# Fitting a minibinder to a sigma factor's helices

The surface this binder covers is mostly helical: a patch of leucine, isoleucine and phenylalanine side chains, bordered by arginines and acidic residues. It belongs to an RNA polymerase sigma-70 factor of the Sigma-E family, from Stackebrandtia albiflava.

Target sequence: MRAARGPAAPGHDPPTTAETTSTDVDTEFSRFAAANTMSLLRTAYLLTGDQQLAEDLVQESLARTYLSWRRLHHRGNAAAYTRKVMYHRQVSWWRRRKVAETLTDTMPTTPAPGRDLALELAIRQAVLRLHRAHRAVIVLRFFEDQTETEIAQTLGLSRSTVHHKLQRALKRLAELVPELRGELS

Starting binder sequence: MLTLKEILEAYKEGKISKRKAVKEILELLKKGKLSDEEAIAAFLKIIANSEYAAFLAEKAAKKQ

Co-folded model of the target and the binder:
Amino acid sequence: MRAARGPAAPGHDPPTTAETTSTDVDTEFSRFAAANTMSLLRTAYLLTGDQQLAEDLVQESLARTYLSWRRLHHRGNAAAYTRKVMYHRQVSWWRRRKVAETLTDTMPTTPAPGRDLALELAIRQAVLRLHRAHRAVIVLRFFEDQTETEIAQTLGLSRSTVHHKLQRALKRLAELVPELRGELS
Amino acid sequence: MLTLKEILEAYKEGKISKRKAVKEILELLKKGKLSDEEAIAAFLKIIANSEYAAFLAEKAAKKQ
């Protein structure tokens, strides 16, 4: 019998930092959400055309990001992931509603800017007035920086159909922004 | 006169201001060097880049 070691005093095995951490995850996630919510809302508003829908979309996308947080947090990819979730959910919703339904809101509110700001603002408001199919391709192409091939994959369309939709969307925007030609110098 | 590509690259690199980039694009449009659609696309790129820069500045400012 031998022995060896006596009864160690307890209290010496440091717990791992348990990591467990719903508290640690929650703290990190809350910091991430606080840091990113405003920029996410701006993107969501461009996608949805409506403030309440934008808030709902961001909340849903953040919830999905939270569920994947352990996988995402040490890679620094959470903001990009959240944006990807946002547009996939909104695009999926648009695909389920194949009927042409307008999200044209009736409340484009405009501040009172200077002239180059006025043109920029007119264009932003025109994007919000696009039919949702045209708005989707504009947002994905210019605000999410996808190529036409990537947009085609995202929307389940051919690349040539995406190209056509982009050209028609740009033409429609030009019609909605007469200030482009009458840029009041 | 810069080409559209040169204007957009200069803007992205910070070599010209947004105001200058807008002016240069409008000049190309007035001279018939761009279609309305091309001008709109160029402005969308400027708008999107400006919002992305603001987003990055917000992230940097929140050093926690």

The 64-residue binder meets this surface with its second and third helices. Every structure and binding effect described here comes from computation, not from measurement. Each mutant is built on, and compared with, the baseline, meaning the best design up to that point. Substitutions are always in the binder.

## 1. Positions 26 and 37

Q: What happens with Leu26 to Phe and Glu37 to Ala?

A: Predicted affinity decreases. On helix 2, Leu26 touches the target's Leu119 and Glu183, while Phe26 trades Glu183 for Leu180. On helix 3, Glu37 lies against the target's Leu170 and Lys171, but the shorter alanine reaches only Leu170. The binder also shifts, and either substitution could be responsible.

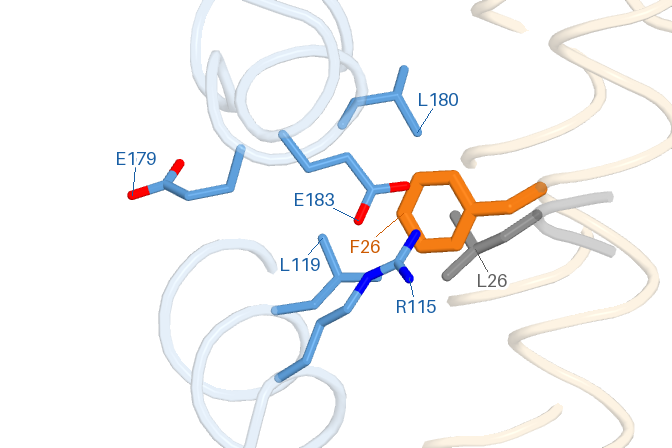
Leu26 to Phe near the target's Leu119, Leu180 and Glu183, with the old side chain gray, the new one orange and target residues blue. Dashes in these pictures mark polar contacts in a single prediction; the description keeps to bonds found in a majority of the models.

## 2. Positions 26 and 44

Q: How does the binder respond to Leu26 to Tyr and Leu44 to Tyr?

A: The mutant is far inferior by the score, and no reliable binding arrangement emerges. In the baseline, Leu44 on helix 3 nestles among the target's Ile123, Ile138, Phe142 and Phe143. A large ring with a polar tip plausibly fits badly there, though Tyr26 may contribute.

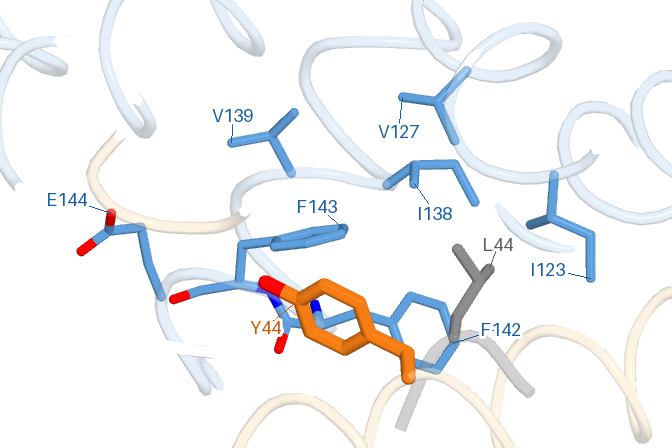
Leu44 to Tyr, overlaid on the earlier pose, near the target's Ile123, Ile138, Phe142 and Phe143.

## 3. Positions 44 and 48

Q: What about Leu44 to Met with Ala48 to Asp?

A: Predicted affinity decreases sharply, and the binder's placement becomes uncertain. Ala48, one turn from Leu44, rests against the target's Phe143. Aspartate would bring a charge to that nonpolar contact, while methionine swaps a branched side chain for a longer, floppier one. Both are plausible costs.

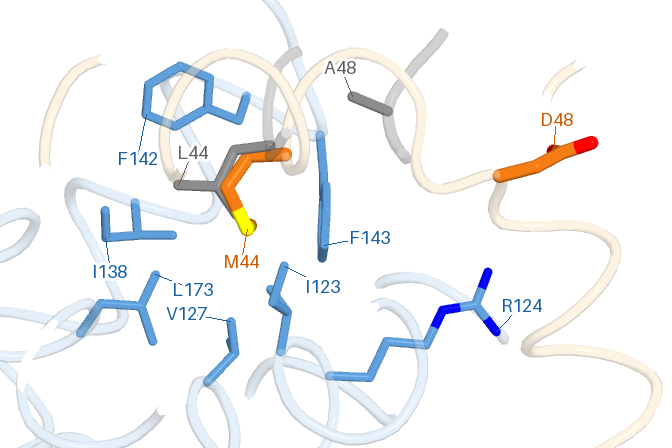
Leu44 to Met and Ala48 to Asp near the target's Ile123, Phe142 and Phe143.

## 4. Positions 26 and 37

Q: Where do Leu26 to Ala and Glu37 to Lys lead?

A: This pair is inferior by the score. Lys37 keeps the contacts with the target's Leu170 and Lys171 and hydrogen-bonds to Gln167, but it puts a positive charge beside Lys171. Ala26 leaves the target's Leu119 and Glu183 for Leu184. The binder moves, and its Arg19 loses a salt bridge to the target's Asp116.

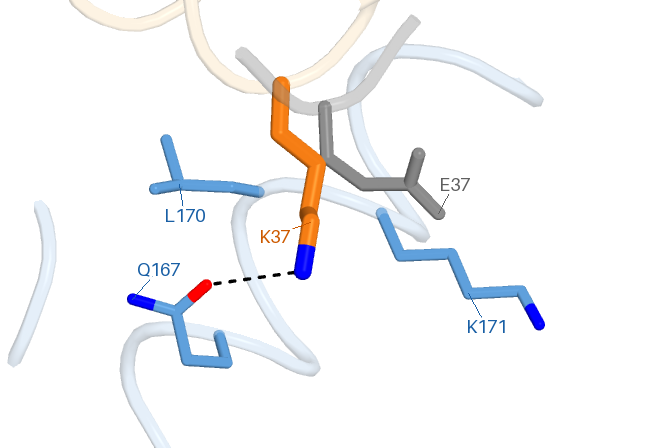
Glu37 to Lys beside the target's Gln167, Leu170 and Lys171.

## 5. Position 41

Q: What does Ala41 to Ser do?

A: Predicted affinity decreases. Both side chains touch the target's Phe142 and Leu170, so the contacts alone do not explain it. Serine's hydroxyl probably gives up water without finding a partner between these oily neighbors, and serine also favors a helix less than alanine does.

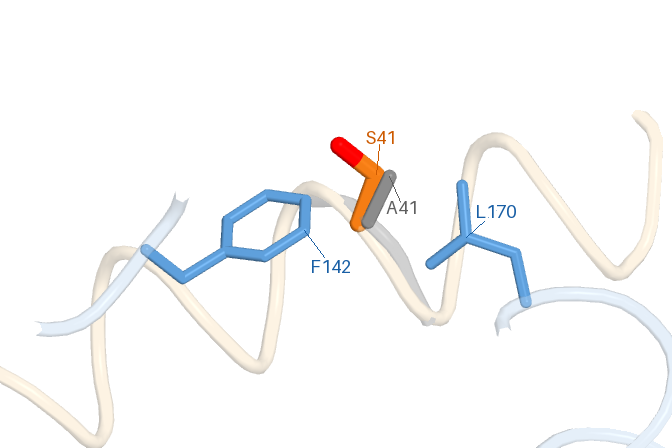
Ala41 to Ser beside the target's Phe142 and Leu170.

## 6. Position 47

Q: How does Ile47 to Pro fare?

A: It is much inferior by the score, with no trustworthy model of the complex. Ile47 lies against the target's Glu120, Ile123, Arg124 and Phe143. Proline cannot donate the backbone hydrogen bond a helix needs, so it likely distorts helix 3 as well as removing that packing.

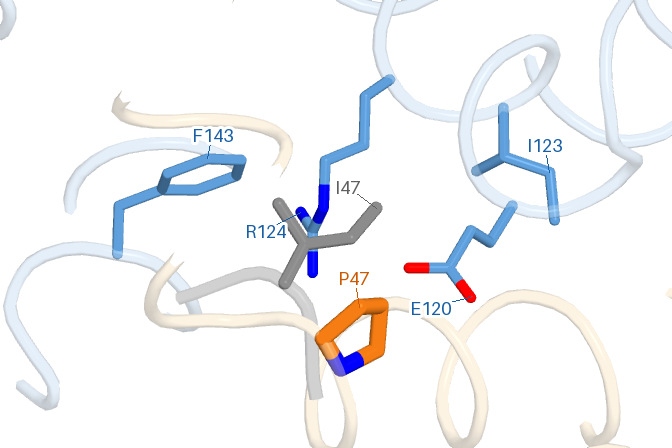
Ile47 to Pro near the target's Glu120, Ile123, Arg124 and Phe143.

## 7. Position 37

Q: What is the effect of Glu37 to Leu?

A: Predicted affinity decreases greatly. Leucine still touches the target's Leu170 and Lys171, and the binder's Leu44 even gains a contact with the target's Leu173, so lost packing is no explanation. Glutamate's charge may suit the neighborhood of Lys171, although no salt bridge between them is modelled.

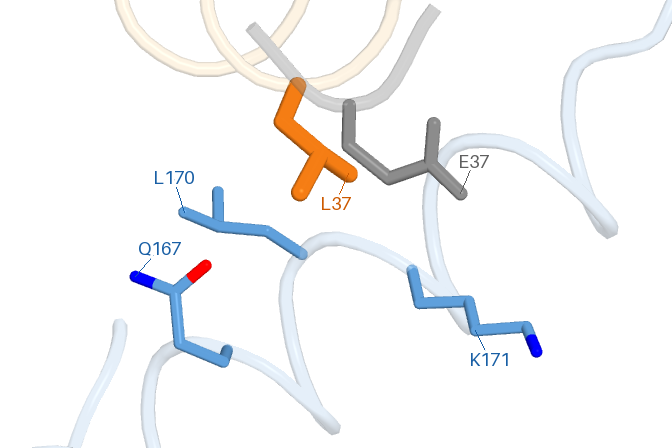
Glu37 to Leu near the target's Gln167, Leu170 and Lys171.

## 8. Positions 26 and 37

Q: What follows from Leu26 to Phe with Glu37 to Phe?

A: By the score the mutant is far inferior, and it has no dependable docked position. Mutant 1 carries the same Phe26 with Ala37 and still docks. That points to the ring at 37, at least in this pairing, as a poor match for the target's Leu170 and Lys171.

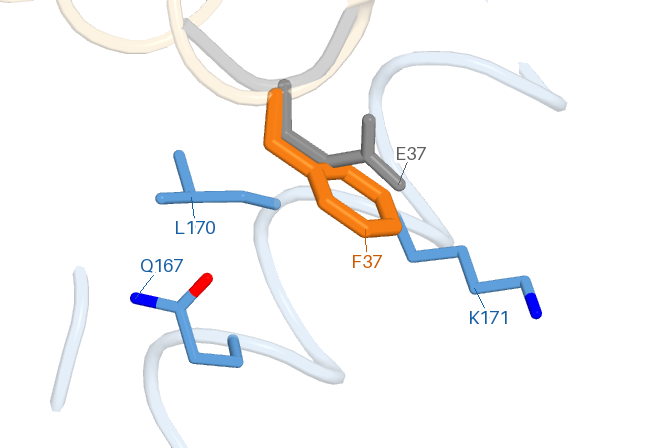
Glu37 to Phe, overlaid on the earlier pose, near the target's Gln167, Leu170 and Lys171.

## 9. Position 51

Q: What comes of Glu51 to Leu?

A: There is a large decrease in predicted affinity. Glu51, further along helix 3, touches the target's Arg42 and forms a salt bridge with Arg124. Leucine contacts Arg124 and Phe143 but cannot pair with a charge, which is the likely cost. The binder's Arg19 also loses the target's Asp116, and its Ile47 loses Phe143.

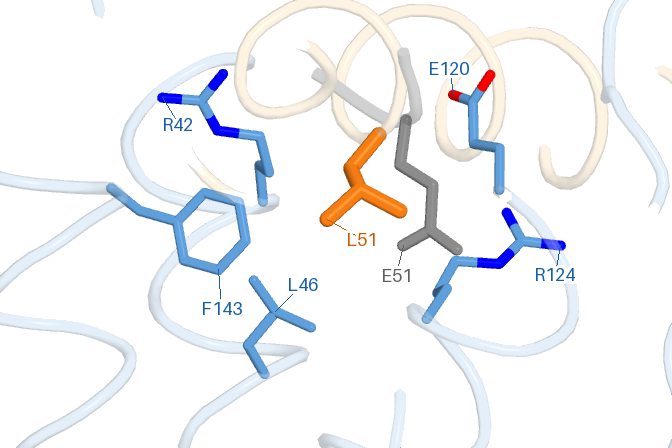
Glu51 to Leu, with the old binder overlaid on the new pose, near the target's Arg42, Arg124 and Phe143.

## 10. Positions 44 and 62

Q: How do Leu44 to Met and Lys62 to Met work out?

A: The result is far inferior by the score, and the binder's position cannot be predicted with confidence. Lys62, near the end of helix 3, has no consistent target contact to lose. Suspicion therefore falls on Met44, shared with mutant 3, though it is never tested alone.

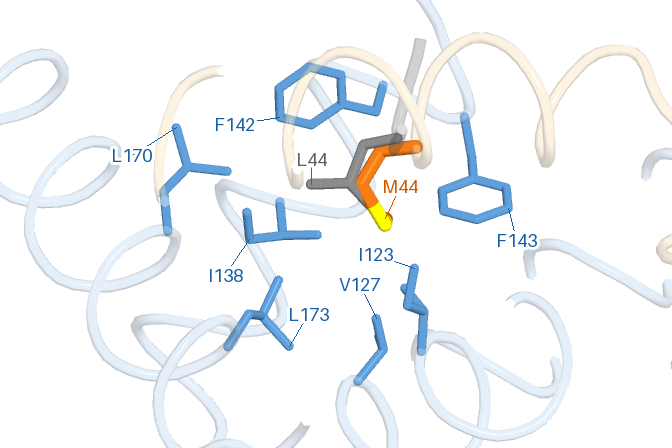
Leu44 to Met among the target's Ile123, Ile138, Phe142 and Phe143.

## 11. Position 26

Q: What happens with Leu26 to Gln?

A: Predicted affinity increases, and this mutant becomes the baseline. In place of leucine's contacts with the target's Leu119 and Glu183, glutamine hydrogen-bonds to the backbone of Leu180. Where the target's helix gives way to a loop, an amide seems more useful than nonpolar bulk.

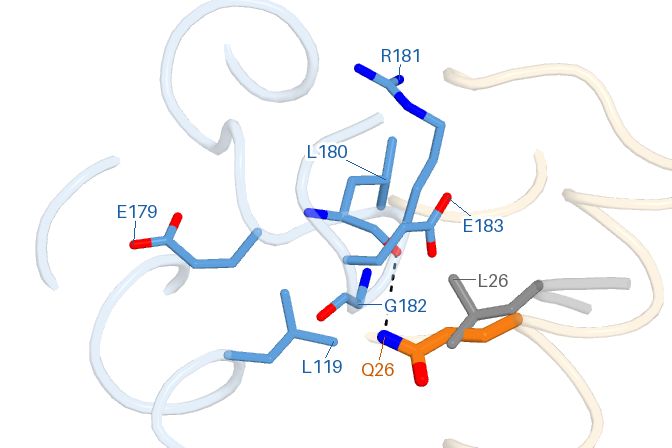
Leu26 to Gln near the target's Leu119, Leu180 and Glu183.

## 12. Positions 45, 51 and 52

Q: What do Lys45 to Glu, Glu51 to Asp and Tyr52 to Arg do together?

A: They are superior by the score, and all three join the baseline. Glu45 keeps lysine's contact with the target's Phe142 while removing a positive charge from beside Arg141. Asp51 preserves the salt bridge to the target's Arg124, though it remains near the like-charged Glu120. Position 52 exchanges a contact with the target's Ser39 for a hydrogen bond to the Phe142 backbone. The individual contributions cannot be separated.

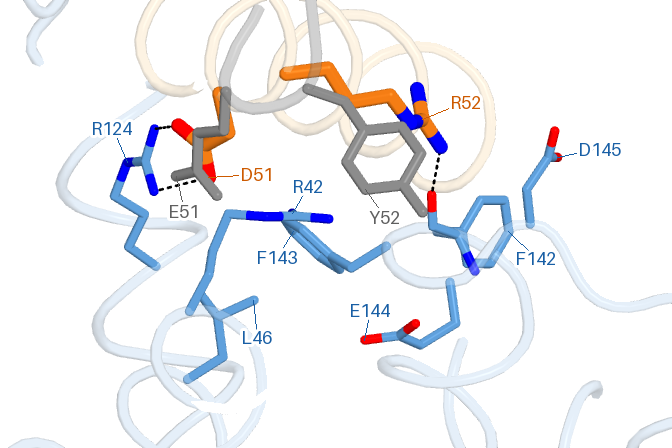
Glu51 to Asp and Tyr52 to Arg near the target's Arg42, Arg124 and Phe142.

## 13. Positions 45 and 47

Q: What about Glu45 to Trp with Ile47 to Leu?

A: Predicted affinity is essentially unchanged, so the baseline stays. Despite its size, tryptophan only grazes the target's Phe142. Leu47 keeps isoleucine's contacts with the target's Glu120, Ile123 and Phe143 and adds Arg124. Both substitutions may be tolerated, or their effects may cancel.

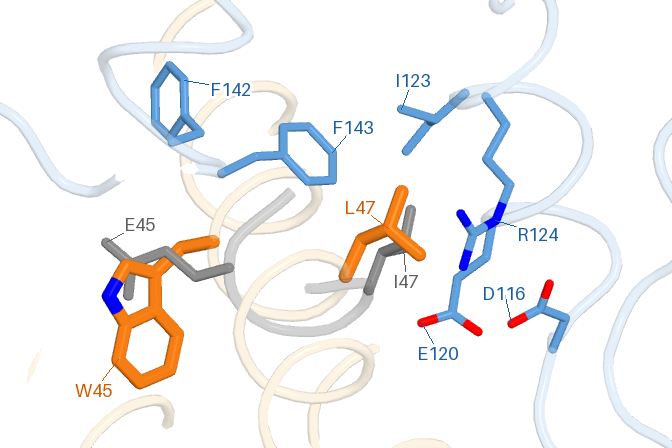
Ile47 to Leu and Glu45 to Trp near the target's Ile123, Arg124, Phe142 and Phe143.

## 14. Positions 41 and 52

Q: How does the design respond to Ala41 to Met and Arg52 to Tyr?

A: It is inferior by the score. Met41 keeps the target's Phe142 but loses Leu170. Tyr52 gives up the hydrogen bond to the Phe142 backbone and settles against the target's Arg42, Tyr45 and Arg124. The binder shifts and its Asp51 loses the Arg124 salt bridge, perhaps through crowding by either new side chain.

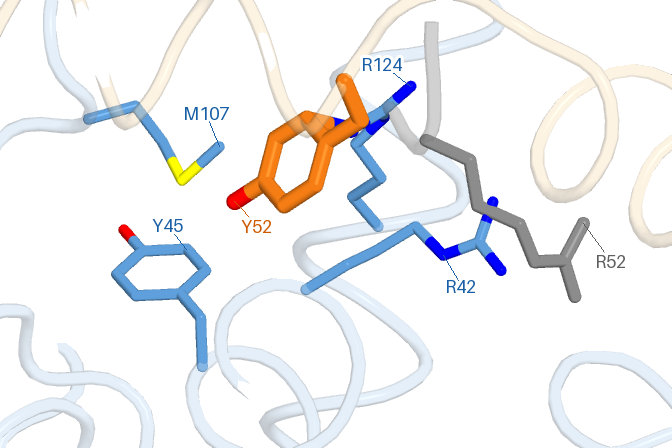
Arg52 to Tyr, with the old binder overlaid on the new pose, near the target's Arg42, Tyr45 and Arg124.

## 15. Positions 40, 47 and 48

Q: What results from Ile40 to Phe, Ile47 to Val and Ala48 to Gln?

A: Predicted affinity decreases. Ile40 sits among the target's Ile123, Leu173, Ala174 and Leu180, and phenylalanine swaps Ile123 for Val177. Val47 adds a contact with the target's Leu119, and Gln48 hydrogen-bonds to its Asp145. However, the binder's Leu29 and Asp36 both lose the target's Leu180, so the new contacts may come at the expense of the existing fit.

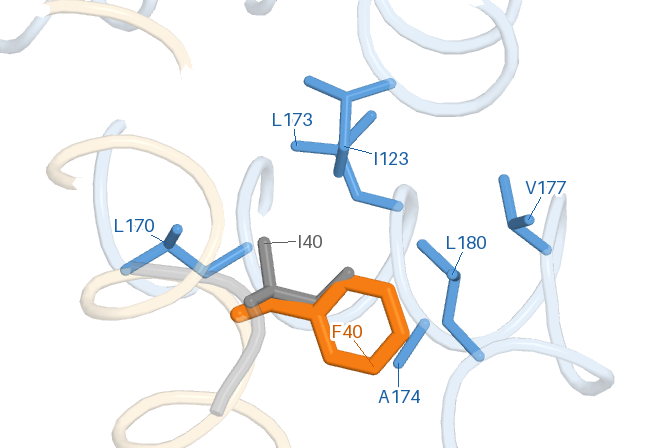
Ile40 to Phe near the target's Ile123, Leu173, Val177 and Leu180.

## 16. Positions 39 and 40

Q: How do Ala39 to Leu and Ile40 to Tyr fare?

A: The score marks the mutant as inferior. Leu39 extends from the target's Leu180 to Arg181. Tyr40 hydrogen-bonds to the target's Val177 backbone but, like Phe40, loses Ile123. The binder is displaced and its Gln26 no longer bonds to the Leu180 backbone, suggesting that the pair is too bulky for this corner.

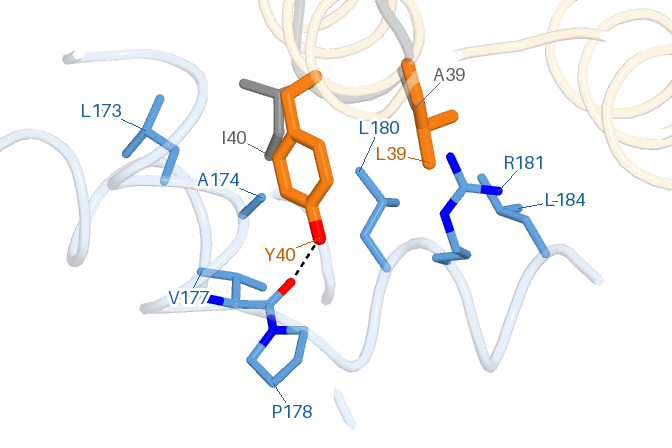
Ile40 to Tyr and Ala39 to Leu near the target's Val177, Leu180 and Arg181.

## 17. Positions 55 and 59

Q: What is the effect of Phe55 to Asp and Lys59 to Arg?

A: Predicted affinity increases, and both substitutions enter the baseline. Late in helix 3, Asp55 keeps phenylalanine's contact with the target's Ser39 and adds a salt bridge to Arg42. Lys59 only brushes the target's Ala35, whereas arginine hydrogen-bonds to its backbone. Either new polar link, or both, could account for the gain.

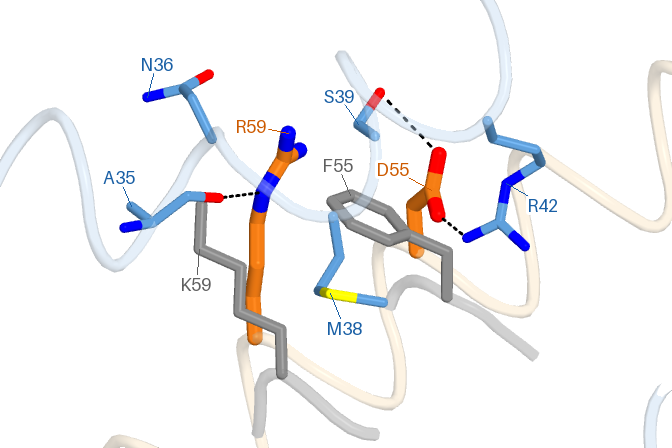
Phe55 to Asp and Lys59 to Arg near the target's Ala35, Ser39 and Arg42.

## What this target wants

Mutant 17 is the best design overall, far superior to the start by the score and with a confidently predicted interface. It carries Gln26, Glu45, Asp51, Arg52, Asp55 and Arg59.

Final binder sequence: MLTLKEILEAYKEGKISKRKAVKEIQELLKKGKLSDEEAIAAFLEIIANSDRAADLAERAAKKQ

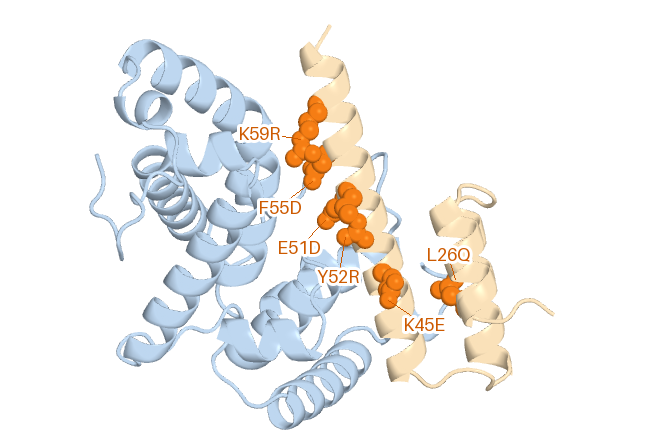
The final complex, with the target pale blue, the binder pale orange and side chains that differ from the start as orange spheres.

The predictions favor a close-fitting nonpolar core on helix 3. The binder's Ile40, Phe43, Leu44 and Ile47 cover the target's patch around Ile123, Phe142, Phe143 and Leu180, with small alanines at 39, 41 and 48. Leucine appears acceptable at 47.

Around that core, they favor polar side chains matched to their neighbors. Acids at binder positions 36, 51 and 55 pair with the target's Arg181, Arg124 and Arg42, while Glu37 lies by its Lys171 and the binder's Lys18 pairs with its Glu120. Gln26 and Arg59 reach the target's backbone. Glu45 and Arg52 are less certain: they arrive in a group, position 45 appears to tolerate tryptophan, and Arg52's hydrogen bond does not persist in the final model.

The predictions argue against proline at 47, serine at 41, and leucine in place of the acids at 37 and 51. On the evidence of combined substitutions, they also disfavor rings at 37 and 40, and methionine or tyrosine at 44.